# Substitutions in a nanobody against ribosome hibernation promoting factor

The target is ribosome hibernation promoting factor from the PVC group of bacteria, possibly a single domain of it. The site spans helices, strands and loops, and mixes acidic, polar and nonpolar side chains.

Target sequence: MQINVTGRHVDITDAIRDHIHGKVQHAFADFPKTENVHVVLDLEKHRHFAEIQVQGAQHARIEGKAESDDMYTSIDEAIERAEKQLRRLRDKRRSRHPEGLGEMEAHGE

Starting nanobody: DVQLQESGGGLVQAGGSLRLSCAASGSISDLYTIGWWRQAPGKEREFVARISSSGRTYLADSVKGRFTISIDSAENTLALQMNRLKPEDTAVYYCFAYSGSDYWGQGTQVTVSS

Modelled complex:
Amino acid sequence: MQINVTGRHVDITDAIRDHIHGKVQHAFADFPKTENVHVVLDLEKHRHFAEIQVQGAQHARIEGKAESDDMYTSIDEAIERAEKQLRRLRDKRRSRHPEGLGEMEAHGE
Amino acid sequence: DVQLQESGGGLVQAGGSLRLSCAASGSISDLYTIGWWRQAPGKEREFVARISSSGRTYLADSVKGRFTISIDSAENTLALQMNRLKPEDTAVYYCFAYSGSDYWGQGTQVTVSS
Repeated sequence: MQINVTGRHVDITDAIRDHIHGKVQHAFADFPKTENVHVVLDLEKHRHFAEIQVQGAQHARIEGKAESDDMYTSIDEAIERAEKQLRRLRDKRRSRHPEGLGEMEAHGE
Repeated sequence: DVQLQESGGGLVQAGGSLRLSCAASGSISDLYTIGWWRQAPGKEREFVARISSSGRTYLADSVKGRFTISIDSAENTLALQMNRLKPEDTAVYYCFAYSGSDYWGQGTQVTVSS
């Protein structure tokens, strides 16, 4: 999984970079087919914006956005929103298998 | 540039309390974020608590209900009240500020004995 961080009107500091890398790796640990994660941060006065774009072999591009007065909170919320979308897609695939025991590929695809 | 100086670390028995302070060279109200991170030997630095520019507080799950973070505007200091301390709270505690750049204090040792 490749992680890229871009700042528009904000420098990407070491503390912010470390936070993003740790949170992204933890949040998507259960989604091993994630290939690319791009995080875009922006700052306007006290408004801290975070957008995360997640790309993998098994889904369309997933996107999470958040804004708050705290860059760390915006990052956490954007990542959480992207994780929720991936979880919904995984759950949608599992609902095609009535037993609900994950992907039981031998039984009914 | 913001300079940060911690004080109040030390040795305390499990179940005890300790209060950390951080003096800032510039007005704390000009910062986007101010807070506390900690690092135990052989472990990565971890978030403990922070205050945003609007005054909202955020605490790590591991310290919720035990730690309280606050700003004394008159003294221009950040404080961390640590109650019901556990041996796993043993670490160097760093004062941290963010305002487009990172600013770290030198760290203060907190040791919680059983």

All structures and binding outcomes described here come from computational prediction, and none is measured. Residues are numbered sequentially along each chain, not by an antibody scheme. Each step alters the template, the best design so far, which is initially the starting nanobody.

## Step 1: R56Y and F96W

Arg56 in the binder's CDR2 only grazes target Asp69, while Phe96 in CDR3 rests against target Ala15 and Tyr72. With both replaced, computed binding goes down.

Tyr56 finds no lasting partner, and Trp96 keeps Tyr72 but loses Ala15. Hydrogen bonds also disappear from binder Thr33 to target Asp70 and from binder Asp102 to the Ala15 backbone. The larger indole may displace its neighbours, although R56Y could contribute.

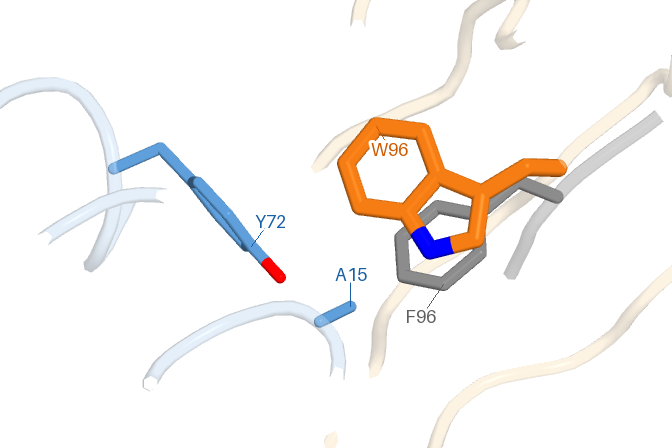
F96W beside target Ala15 and Tyr72, with the old side chain gray, the new one orange and target residues blue. Only one of the repeated predictions is pictured each time, with dashes for its possible hydrogen bonds; the discussion ignores those that don't recur across predictions.

## Step 2: Y58H and D102V

Tyr58 in CDR2 lies against target Thr73. Asp102 in CDR3 contacts target Thr13 and Ala15, hydrogen bonding to the former and to the backbone of the latter. Predicted binding is much weaker for this variant.

No reliable pose emerges. Valine's side chain cannot accept hydrogen bonds, which is a plausible cause, but its effect is not separated from that of Y58H.

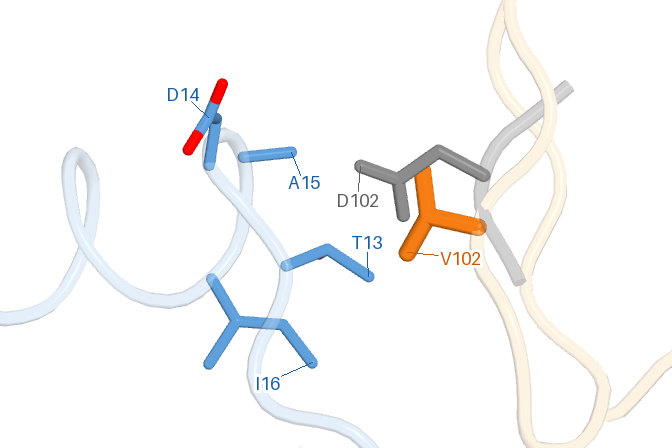
D102V with target Thr13, Asp14, Ala15 and Ile16.

## Step 3: R50M and D102V

Arg50 in CDR2 forms a salt bridge with target Asp70, leans on it and on Tyr72, and hydrogen bonds to Thr73. It is replaced along with Asp102, the partner of target Thr13 and Ala15. Computed binding goes down sharply.

The new contacts are uncertain. Methionine keeps much of arginine's length without its charge, so the pair probably removes polar anchors from both loops.

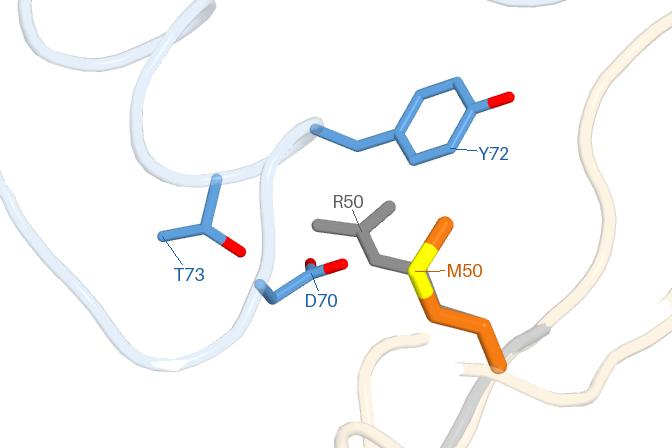
R50M overlaid on the template's pose, near target Asp70, Tyr72 and Thr73.

## Step 4: Y32H and S54H

Tyr32 in CDR1 sits against target Leu43, His46 and His48, and Ser54 in CDR2 hydrogen bonds to target Asp69 through backbone and side chain. Histidine at both positions makes predicted binding far weaker.

The binder cannot be placed with confidence. A smaller, more polar ring may cover the Leu43 patch poorly, while the same ring may be too bulky to replace serine.

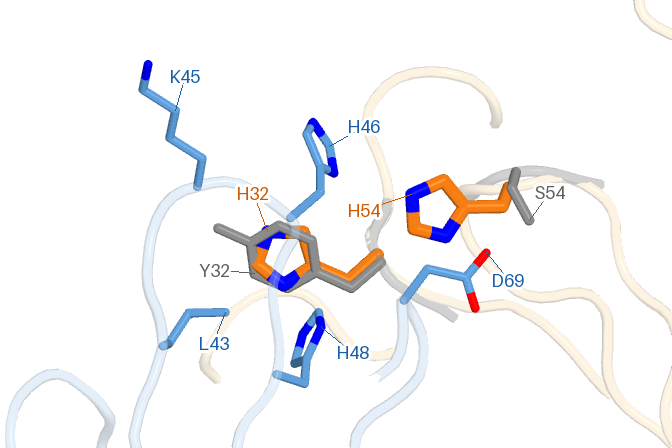
Y32H and S54H on the template's pose, with target Leu43, His46, His48 and Asp69.

## Step 5: Y58P and D102N

These substitutions replace the ring touching target Thr73 and the carboxylate bonded to target Thr13 and Ala15. The result is a large drop in computed binding.

The complex is too uncertain to inspect. Asparagine retains aspartate's shape, so the charge may matter, but proline could equally distort the backbone around position 58.

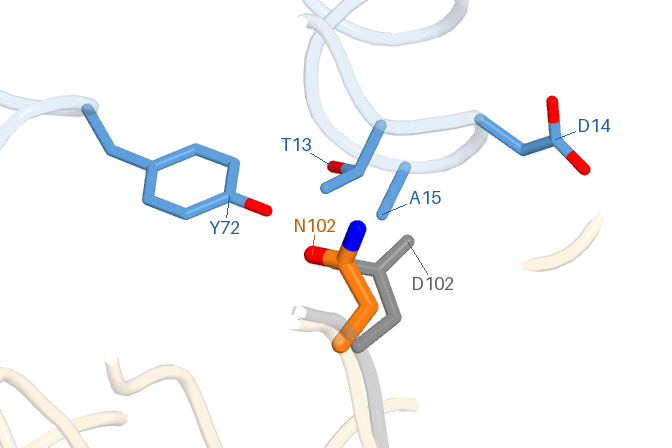
D102N on the template's pose, with target Thr13, Asp14, Ala15 and Tyr72.

## Step 6: S52T and S53R

In CDR2, Ser52 hydrogen bonds to target Asp69 and touches Asp70, while Ser53 merely brushes target His46 and Asp69. Predicted binding is weaker after the change.

No dependable arrangement is found. Adding positive charge near the aspartates is not enough here, perhaps because the branched threonine or the long arginine crowds the loop.

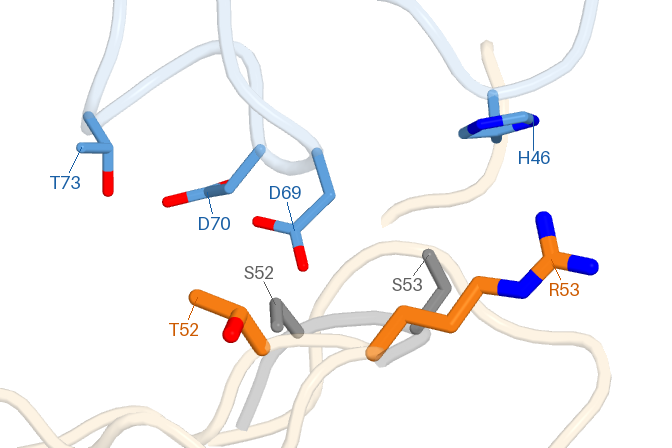
S52T and S53R with target His46, Asp69, Asp70 and Thr73.

## Step 7: T33M and F96V

Thr33 in CDR1 hydrogen bonds to target Asp70, and binder Phe96 meets target Ala15 and Tyr72. When both are exchanged, computed binding goes down.

The pose is unresolved, leaving only chemical inference: methionine lacks the hydroxyl that suits Asp70, and valine may be too short to fill the ring's space.

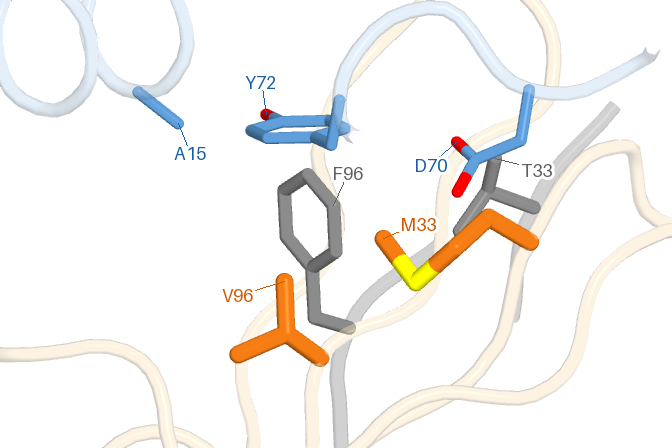
T33M and F96V with target Ala15, Asp70 and Tyr72.

## Step 8: R50Y and S54I

Binder Arg50 and Ser54 engage the adjacent target acids Asp70 and Asp69, respectively. Their replacement leaves predicted binding much weaker.

The prediction settles on no clear interface. Losing a cation and a hydroxyl would probably leave these carboxylates poorly compensated on burial.

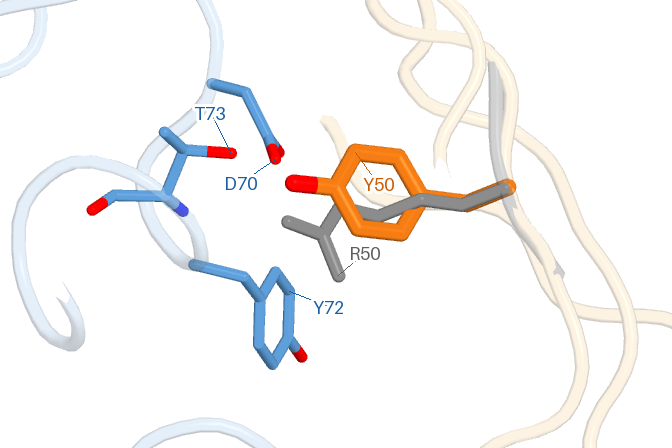
R50Y on the template's pose, with target Asp70, Tyr72 and Thr73.

## Step 9: S52K and D102L

Binder Ser52 sits against target Asp69 and Asp70, and binder Asp102 bonds to target Thr13 and Ala15. Computed binding falls steeply with lysine and leucine in their places.

New contacts cannot be assigned. Leucine cannot reproduce the carboxylate's hydrogen bonds, and lysine, though complementary in charge, may not fit the serine's space.

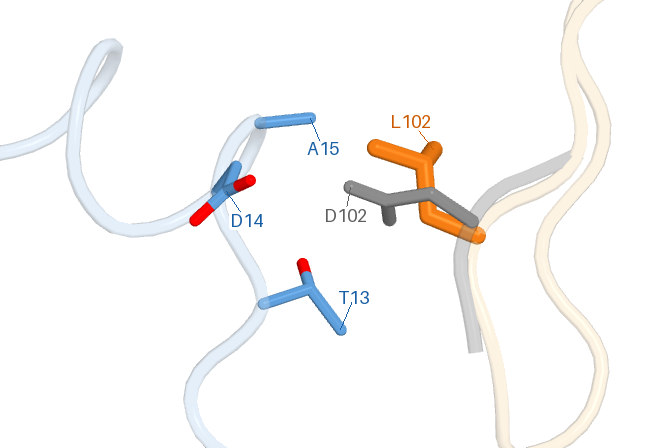
D102L on the template's pose, with target Thr13, Asp14 and Ala15.

## Step 10: R50T and G100I

Binder Arg50 reaches target Asp70, Tyr72 and Thr73, whereas Gly100 in CDR3 has only marginal contact with target Asp11 and Thr13. This variant has far weaker predicted binding.

Its placement is unreliable. Threonine is neutral and probably too short to stand in for arginine, and losing glycine may also restrict the shape of CDR3.

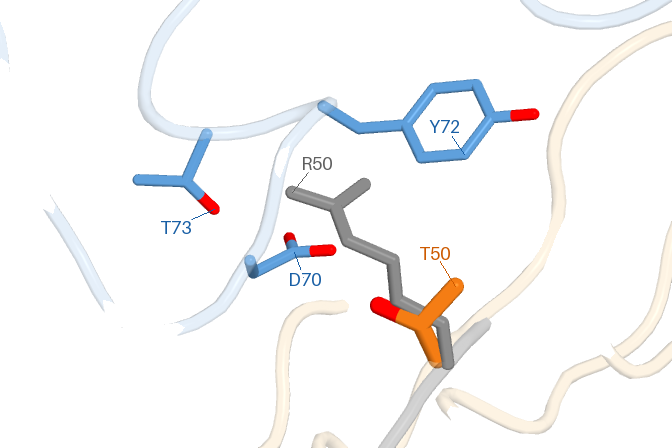
R50T on the template's pose, with target Asp70, Tyr72 and Thr73.

## Step 11: R50Y and S52R

Arginine leaves binder position 50, where it pairs with target Asp70, and appears at position 52, where serine bonds to target Asp69. Computed binding goes down by a wide margin.

Although net charge is preserved, no convincing complex results. This suggests that the location of the charge matters, or that position 52 cannot hold a large residue.

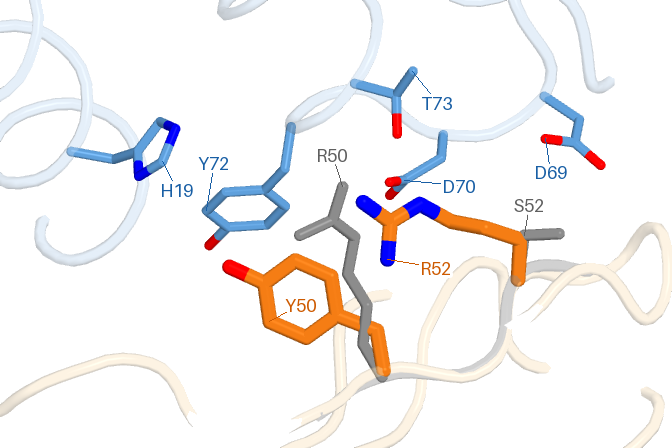
R50Y and S52R on the template's pose, with target Asp69, Asp70, Tyr72 and Thr73.

## Step 12: S52A and F96Y

Binder Ser52 gives up the hydroxyl that bonds to target Asp69, and binder Phe96, beside target Ala15 and Tyr72, acquires one. Predicted binding is stronger, and this variant becomes the template.

Ala52 loses the hydrogen bond but still touches Asp70. Tyr96 keeps the ring contacts and adds a hydrogen bond to Tyr72. That bond is a likely source of the gain, though neither substitution is tested alone. At position 52, small size seems to matter more than polarity.

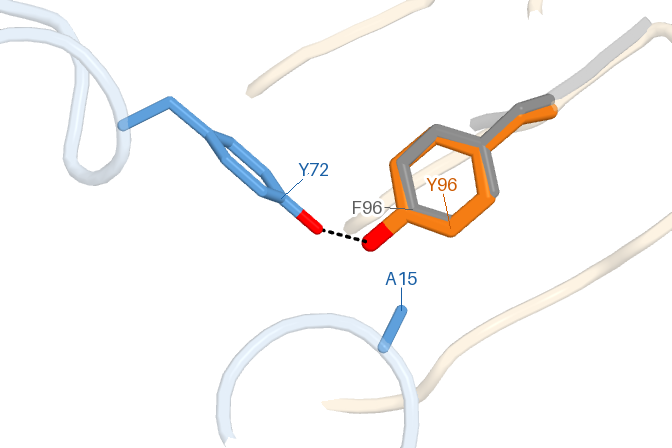
F96Y with target Ala15 and Tyr72.

## Step 13: R50Y and S54A

In the new template, Arg50 still pairs with target Asp70, and Ser54 touches and hydrogen bonds to target Asp69. Changing both sends computed binding sharply down.

The binding geometry is undetermined. Unlike isoleucine in step 8, alanine adds no bulk, so crowding at position 54 cannot explain both results. Lost polar contacts, or a poor fit of binder Tyr50, are more likely.

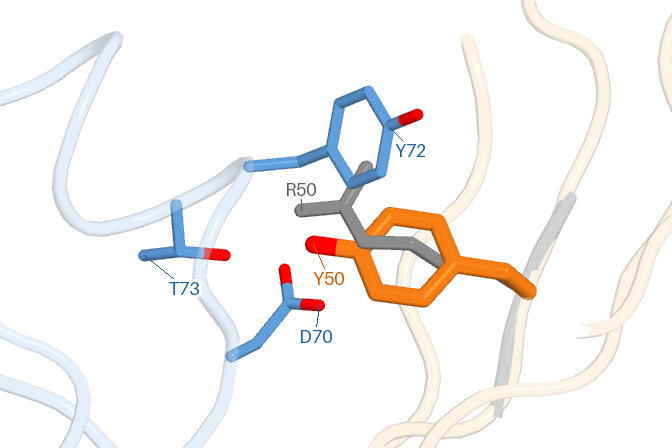
R50Y overlaid on the template's pose, beside target Asp70, Tyr72 and Thr73.

## Step 14: Y58T and S101F

Binder Tyr58 rests on target Thr73, and Ser101 in CDR3 scarcely reaches target Thr13. Computed binding goes up, and both substitutions join the template.

Thr58 and Phe101 only skim those same target residues, so their own contacts do not explain the gain. Elsewhere, binder Tyr32 gains a hydrogen bond to the backbone of target Lys45. Binder Arg50 packs less against target Asp70 but adds a salt bridge to Asp76, and binder Arg56 forms one with target Asp69. A small resettling of the interface may be responsible, caused by either substitution or both.

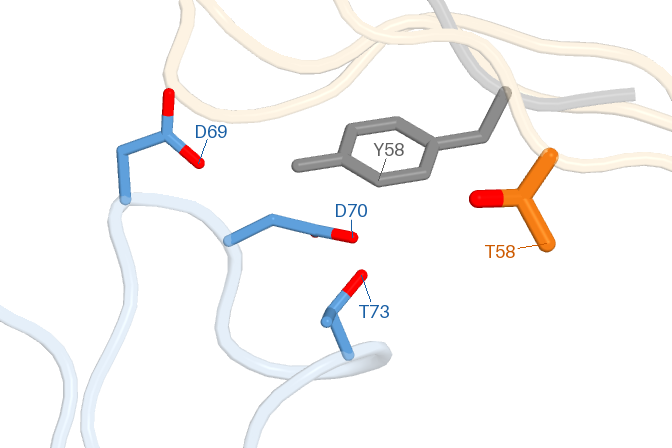
Y58T with target Asp69, Asp70 and Thr73.

## Step 15: R56G and D102P

Binder Arg56 now pairs with target Asp69, and binder Asp102 hydrogen bonds to target Thr13 and the backbone of Asp14 and Ala15. With glycine and proline, predicted binding is much weaker.

There is no trustworthy pose. Glycine cannot make the salt bridge, and proline removes a carboxylate that appears to cap the exposed amides at the start of a target helix.

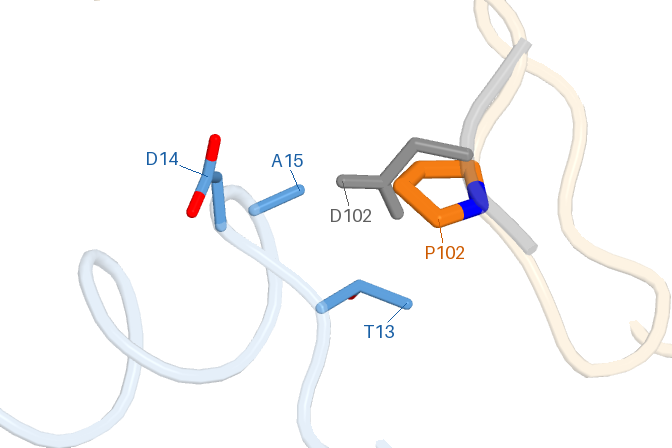
D102P on the template's pose, with target Thr13, Asp14 and Ala15.

## Step 16: Y32K and T58H

Binder Tyr32 covers target Leu43, His46 and His48 and bonds to the Lys45 backbone, while binder Thr58 hardly meets target Thr73. Computed binding goes down greatly.

Lys32 keeps the backbone bond and the His48 contact but loses Leu43 and His46. His58 touches and hydrogen bonds to Thr73. The lost aromatic packing may outweigh that addition, although histidine at 58, also present in step 2, could itself be unfavourable.

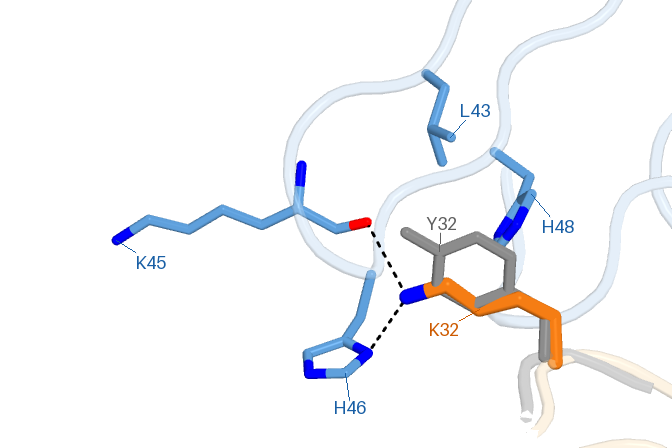
Y32K with target Leu43, Lys45, His46 and His48.

## The design carrying S52A, Y58T, F96Y and S101F

The best design is the template from step 14. Its predicted binding is far stronger than that of the starting nanobody, and its interface is modelled with confidence.

Final sequence: DVQLQESGGGLVQAGGSLRLSCAASGSISDLYTIGWWRQAPGKEREFVARIASSGRTTLADSVKGRFTISIDSAENTLALQMNRLKPEDTAVYYCYAYSGFDYWGQGTQVTVSS

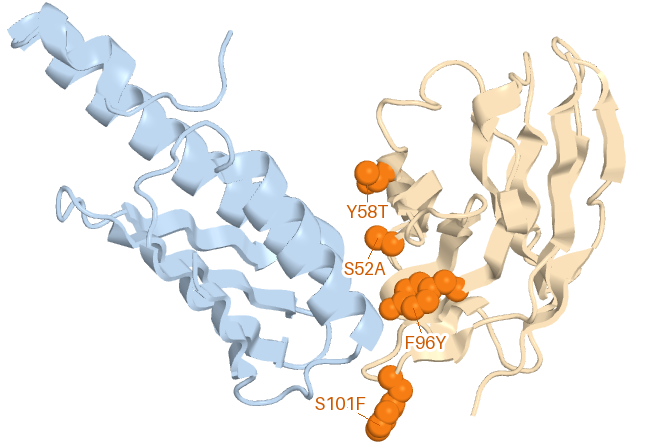
The final complex, with the target pale blue, the binder pale orange and side chains that differ from the start as orange spheres.

## What the target wants from a binder

The predictions favour cations and hydrogen bond donors facing target Asp69, Asp70 and Asp76, supplied by binder Arg50, Arg56, Thr33 and Ser54, with a small residue at position 52. They also favour a carboxylate at binder position 102, against target Thr13 and the adjoining backbone.

Aromatic residues carry the rest of the modelled interface. Binder Tyr32 covers target Leu43, His46 and His48, binder Trp37 and Tyr96 meet target Tyr72, and binder Tyr98 lies against target Ile16, although positions 37 and 98 are never varied. Binder Thr58 and Phe101 are favoured as a pair despite little direct contact.

Because all substitutions come in pairs, the cautions are inferences. The predictions argue against replacing binder Arg50, Asp102, Tyr32 or Ser54, enlarging position 52, or putting tryptophan or valine at position 96.